Q: What surface does this antibody Fv cover on its target, a winged helix DNA-binding protein from Actinomycetes?

The target sequence: MDDKLEVAMKEAVSAVPAQPESVDWLTFARDRRDDGNTTMFMAMRSVMRLQQHMTSVLERELKEHFEMNLTDFLMLKTLQMSDDGTRLLSRVAWHLLVHATTVTIATDRLEVRGLLYRHAHPRDRRARCVTITEEGRAVVDSATEKLGGCGFGMPGLDAGTARTLVELLAPVRRTAGDLDRSH

The starting Fv: VH: EVQLVESGGGLVQPGRSLRLSCTASGFNFEDYRMSWVRQAPGKGLEWVAEISLLVGGAHTEYAESVKGRFTISRDDSKSIVYLQMNSLRTEDTALYYCTRVEEHESYRGGLAYYYMDVWGKGTTVTVSS VL: DIQMTQSPSSVSASVGDRVTITCRASQSISTYLNWYQQKPGKAPKLLIYAASSLQSGVPSRFSGSGSGTDFTLTISSLQPEDFASYFCQQDYEGTYTFGGGTKVEME

A: It covers a helical patch, the adjoining strands and nearby loops, one of them rich in arginine. All structures and changes in binding described here are predictions, not measurements. Binder residues carry HC or LC for heavy or light chain, and numbering is sequential along each chain.

Q: What does the round with HC E105D+R108N do?

A: It ranks worse than the start, which remains the parent, meaning the best design so far. HC Glu105 forms a salt bridge with target Arg87 and hydrogen bonds to His95 and the Leu88 backbone, while HC Arg108 lies against target Asp83. The variant cannot be placed reliably. Aspartate keeps the charge but may be too short, though either mutation could be responsible.

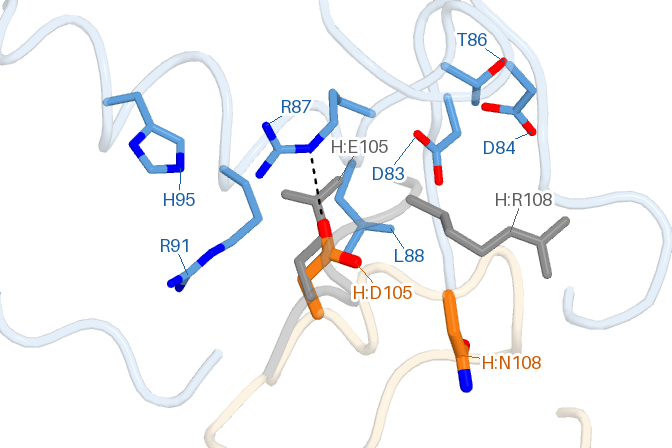
HC E105D+R108N near target Asp83, Arg87, Leu88 and His95, with old side chains gray, new ones orange and target residues blue. Each close-up shows one of several predicted models, with close polar atoms joined by dashes; the text counts only contacts that most of the models share.

Q: And HC G56D+A112S?

A: This pair is predicted to bind better and becomes the parent. HC Asp56 rests against target Arg128, which glycine only grazed, plausibly because an acid suits this basic patch. HC Ser112 only brushes target Leu88 and Arg91. Nearby, HC Leu111 gains contact with target Arg123 and Asp124, so the credit cannot be assigned to one mutation.

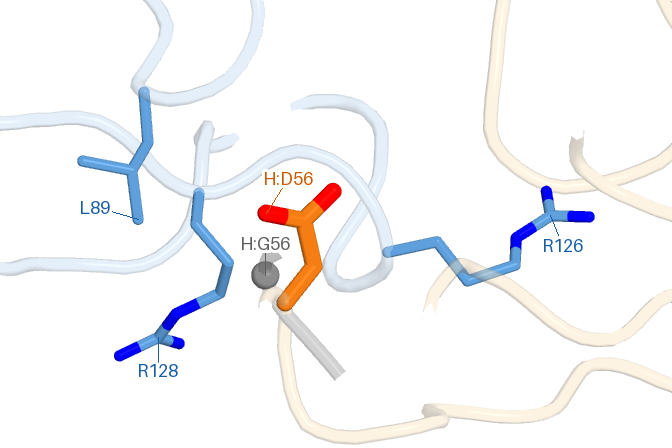
HC G56D beside target Leu89, Arg126 and Arg128.

Q: How does HC E105R+S112R fare?

A: Predicted affinity is far lower, and the parent stays. HC Glu105 pairs with target Arg87 and Arg91, and HC Ser112 also sits near target Arg91. No dependable pose emerges, but bringing arginines toward arginines probably turns attraction into repulsion.

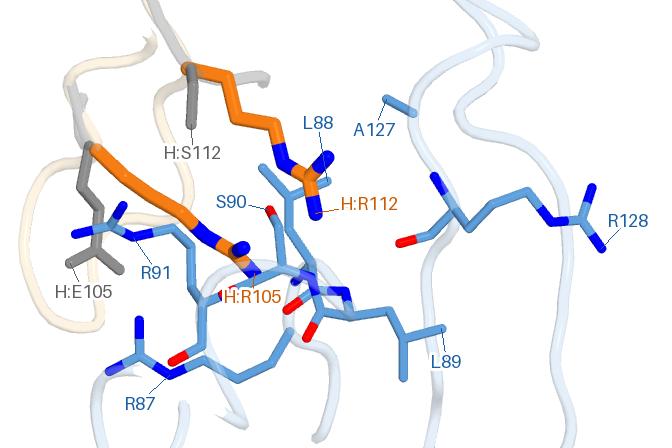
HC E105R+S112R with target Arg87, Leu88 and Arg91.

Q: What about HC E30R+D31F, in CDR-H1?

A: It ranks better, and both mutations carry forward. HC Asp31 had no stable partner, whereas HC Phe31 nestles against target Ala93, Trp94 and Leu97, and its backbone hydrogen bonds to target Arg181. HC Arg30 only skims target Leu97 through His99. Covering a hydrophobic patch with a ring is the likeliest explanation, although the mutations are not tested separately.

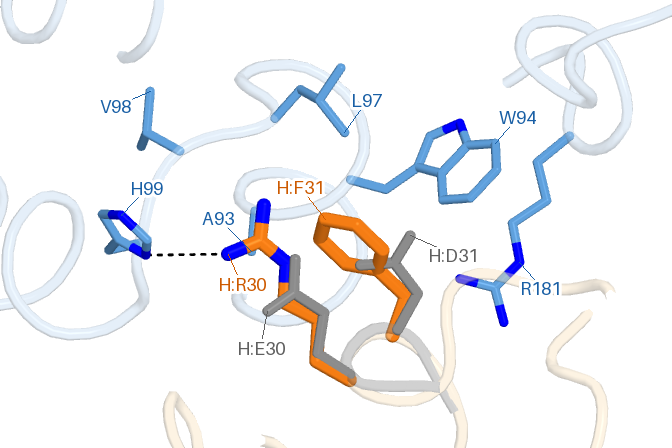
HC E30R+D31F near target Ala93, Trp94, Leu97 and His99.

Q: What happens with HC L54D+G110F?

A: Predicted binding is about the same, so the parent is kept. HC Asp54 touches target Ala100 as leucine did. HC Phe110 leans on target Pro122, and its backbone hydrogen bond moves from target His121 to Arg123. HC Glu50 and HC Glu61 lose some packing on the arginine-rich loop, so gains and losses may cancel.

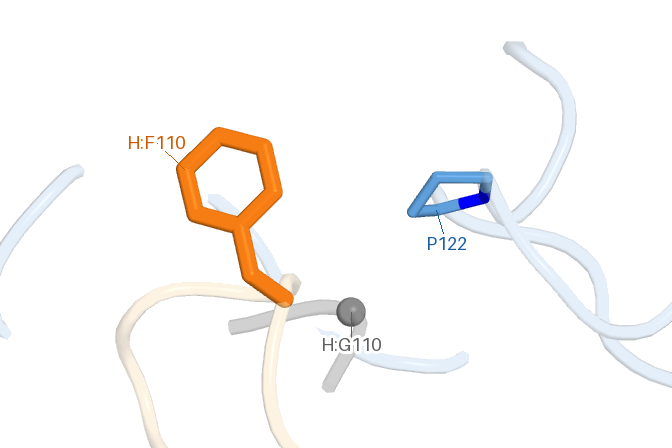
HC G110F beside target Pro122.

Q: And the round with HC V55L+Y107N?

A: It is predicted to bind worse and is set aside. HC Val55 fits among target Leu89, Ala93, Ala100 and Val103. Leucine loses the Ala93 contact, suggesting that the compact valine fits better. HC Asn107 makes fuller contact with target Asp83, but packing on target Arg125 and Arg126 thins elsewhere, leaving the cause uncertain.

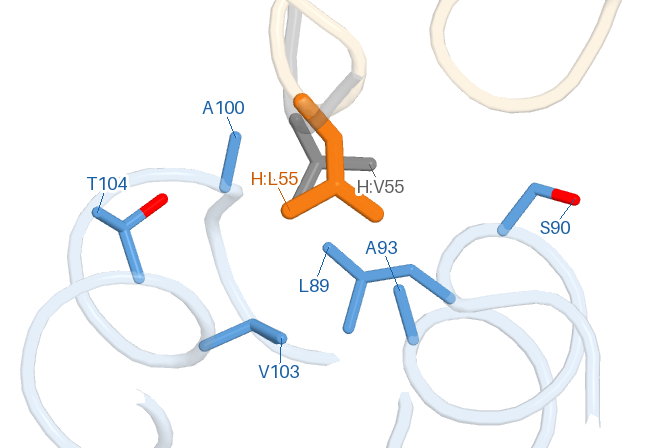
HC V55L among target Leu89, Ala93, Ala100 and Val103.

Q: Where does HC L53I+L54M+R108K rank?

A: Roughly level with the parent, which stays. HC Ile53 keeps the contact with target Ser90, HC Met54 eases away from target Ala100, and HC Lys108 gives up a faint touch on target Asp84. Each swap keeps its chemical character, which may explain the tolerance.

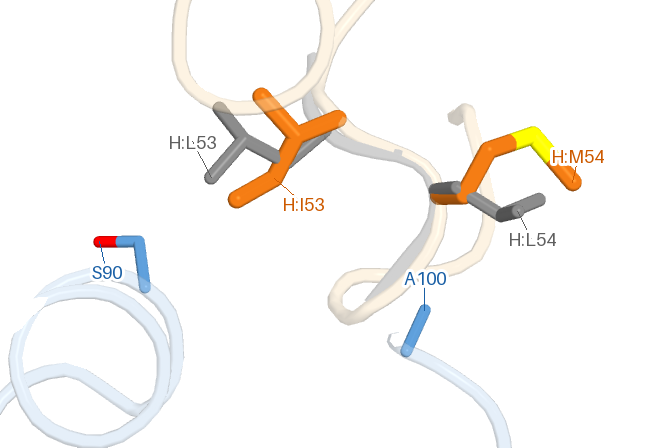
HC L53I+L54M with target Ser90 and Ala100.

Q: What of HC F31I+Y32H together with LC Y32L?

A: That combination ranks far worse and is dropped. In the parent, HC Phe31 covers the patch around target Trp94, HC Tyr32 lies against target Arg181, and LC Tyr32 hydrogen bonds to target Arg123. The variant has no trustworthy pose. Smaller side chains may cover less surface, and leucine has no hydroxyl to offer.

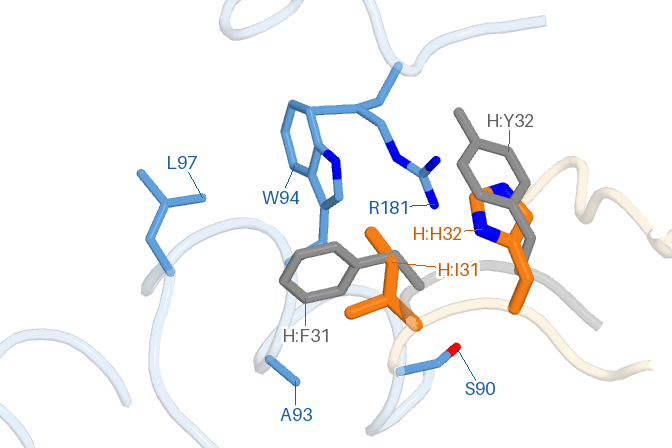
HC F31I+Y32H near target Ala93, Trp94, Leu97 and Arg181.

Q: How about HC F31D+E105Y?

A: It is predicted to diminish binding sharply, so the parent holds. The ring on the hydrophobic patch goes, as does the acid that pairs with target Arg87, and the new arrangement is unresolved. Earlier parents dock with HC Asp31, which hints that HC Tyr105 contributes to the disruption.

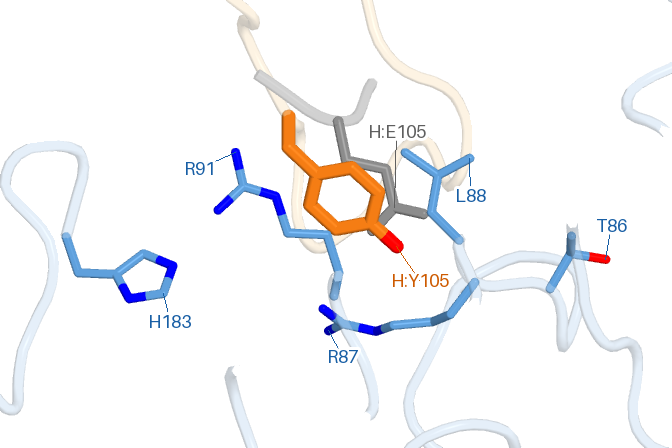
HC E105Y beside target Arg87, Leu88 and Arg91.

Q: And HC F31W+R33D?

A: This variant ranks far worse, and neither mutation is kept. HC Arg33 forms a salt bridge with target Asp124, despite lying near the like charge of target Arg126. Aspartate could repel target Asp124, and tryptophan could be too bulky for the site of HC Phe31. Without a reliable structure, both remain inferences.

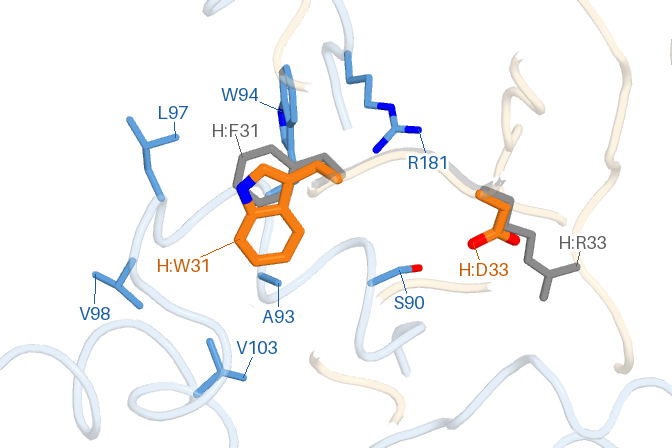
HC F31W+R33D with target Ala93, Trp94, Leu97 and Arg181.

Q: What does HC E50L+G109Y do?

A: Predicted affinity is much lower, leaving the parent in place. HC Glu50 lies against target Arg126 in a salt bridge, while leucine scarcely reaches it. HC Glu61 picks up a bridge to that arginine, but contacts with target Arg125 are lost. HC Tyr109 finds no lasting partner. The missing acid looks the likelier cause, though replacing glycine may also constrain CDR-H3.

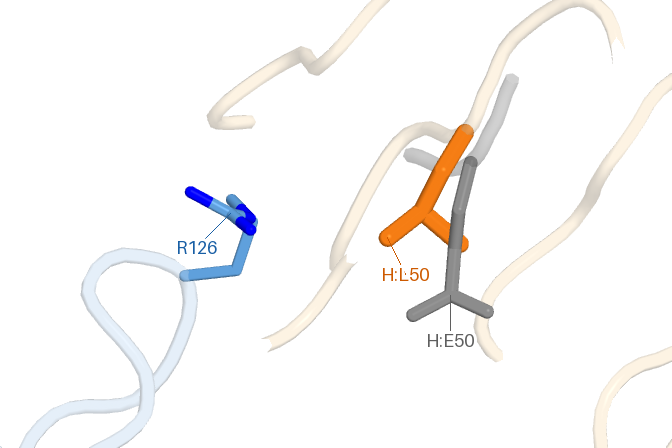
HC E50L beside target Arg126.

Q: How does HC R30E+E102D with LC Y92S compare?

A: It is predicted to bind far worse and is not retained. HC Glu30 gains a hydrogen bond to target His99, and HC Asp102 preserves the salt bridge to target Arg181. LC Ser92, however, loses the packing and backbone hydrogen bond that tyrosine made with target Arg123. That loss may dominate, but this round does not isolate it.

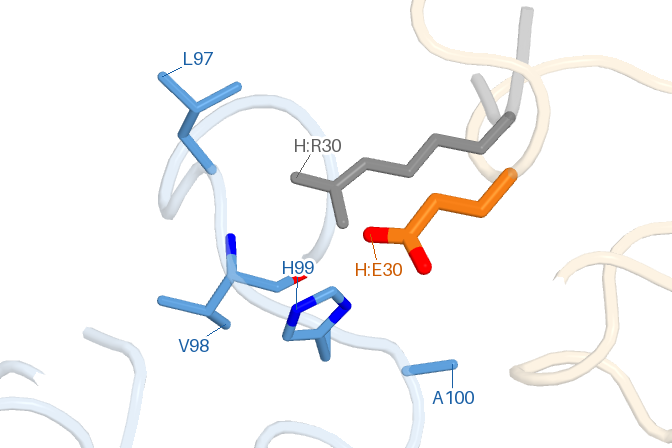
HC R30E near target Leu97, Val98 and His99.

Q: And HC E103W+E105F?

A: The pair ranks far worse, so the parent is unchanged. HC Glu103 hydrogen bonds to target Ser90 and pairs with target Arg91, while HC Glu105 pairs with target Arg87. The variant's placement is uncertain, but large uncharged rings cannot replace those salt bridges and may crowd the site.

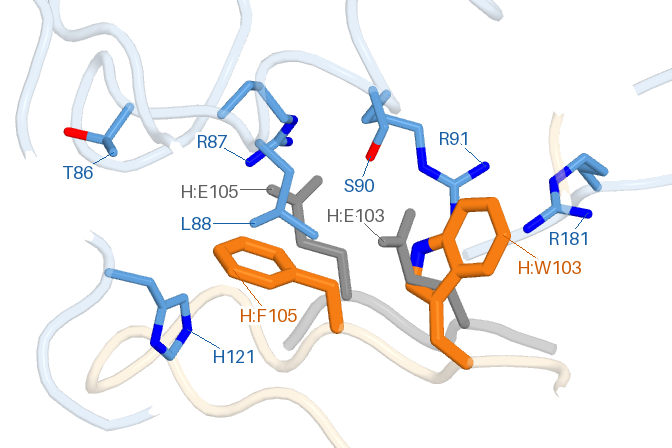
HC E103W+E105F with target Arg87, Leu88, Ser90 and Arg91.

Q: What comes of HC S52D+G109S?

A: It is predicted to diminish binding and goes no further. HC Asp52 adds a salt bridge to target Arg126, where serine simply packed, and HC Ser109 stays marginal near target Asp84 and Thr86. But the binder shifts, and HC Phe31 loses contact with target Ala93, Leu97 and Arg181. The new charge pair apparently does not repay that loss.

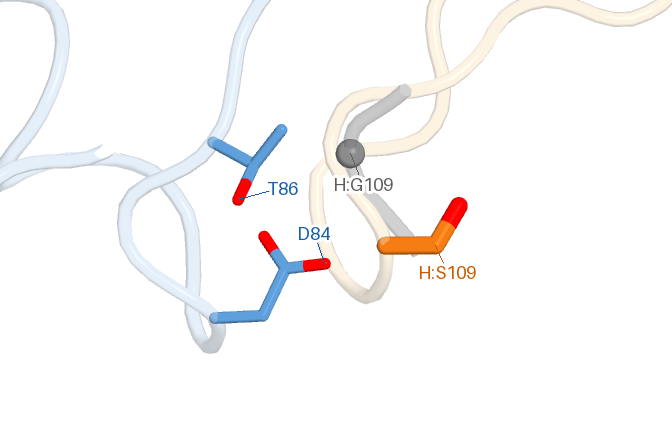
HC G109S beside target Asp84 and Thr86.

Q: How does the round with HC N28G+L54F+D56K turn out?

A: Predicted affinity is far lower, and the parent is kept. In the parent, HC Asn28 grazes target Leu97, HC Leu54 rests on target Ala100, and HC Asp56 sits at the edge of target Leu89, Ser90, Arg126 and Arg128. The variant cannot be positioned with confidence, so its contacts offer no explanation. Lysine may be repelled by the two arginines, though the bulkier phenylalanine or the more flexible glycine could also contribute.

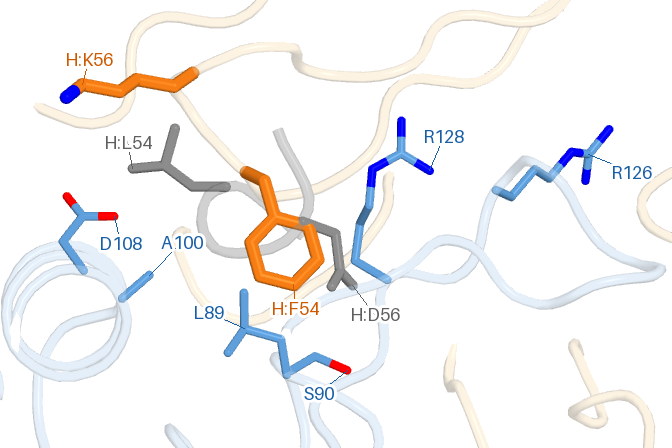
HC L54F+D56K near target Leu89, Ala100, Arg126 and Arg128.

Q: What about HC D56N+Y107R+L111R?

A: This set is predicted to boost binding and becomes the parent. HC Asn56 settles against target Arg126 and hydrogen bonds to its backbone, where aspartate made only glancing contact in the outgoing parent. HC Arg107 forms a salt bridge with target Asp83, which tyrosine hardly reached. HC Arg111 has no consistent contact, so the other two are the more plausible contributors.

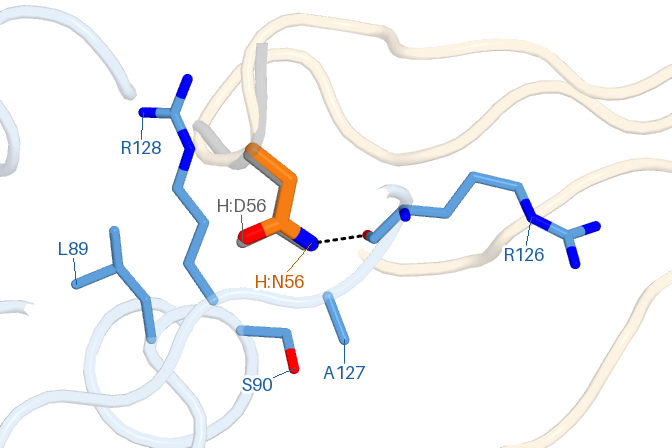
HC D56N near target Arg126, Ala127 and Arg128.

Q: Which design ranks best overall?

A: The one carrying HC E30R+D31F+G56N+Y107R+L111R+A112S, with LC unchanged. It is predicted to bind far better than the start, and its interface is modelled with confidence.

Its sequence: VH: EVQLVESGGGLVQPGRSLRLSCTASGFNFRFYRMSWVRQAPGKGLEWVAEISLLVNGAHTEYAESVKGRFTISRDDSKSIVYLQMNSLRTEDTALYYCTRVEEHESRRGGRSYYYMDVWGKGTTVTVSS VL: DIQMTQSPSSVSASVGDRVTITCRASQSISTYLNWYQQKPGKAPKLLIYAASSLQSGVPSRFSGSGSGTDFTLTISSLQPEDFASYFCQQDYEGTYTFGGGTKVEME

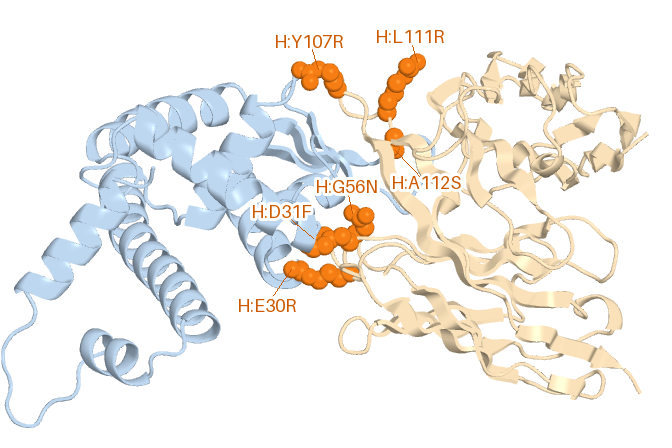
The whole final complex, with the target pale blue, the binder pale orange and side chains that differ from the start as orange spheres.

Q: So what does this target want from a binder?

A: The predictions favor acids facing its arginines: HC Glu105 at target Arg87, HC Glu103 at Arg91, HC Glu102 at Arg181, HC Glu50 at Arg126 and HC Glu61 at Arg125. Arginine suits HC positions 33 and 107, opposite target Asp124 and Asp83. On the hydrophobic helical patch, they favor the ring of HC Phe31 and the compact HC Val55. Along the arginine-rich loop, polar HC Asn56 meets the target's backbone, while LC Tyr32 and LC Tyr92 hold target Arg123.

Because mutations come in groups, single-position preferences are inferences. Still, every variant that replaces HC Glu105 ranks worse, even with aspartate. The predictions also argue against removing the acid at HC position 50, putting a positive charge at HC position 56, trimming the interface aromatics, and gaining a salt bridge at the cost of the hydrophobic patch.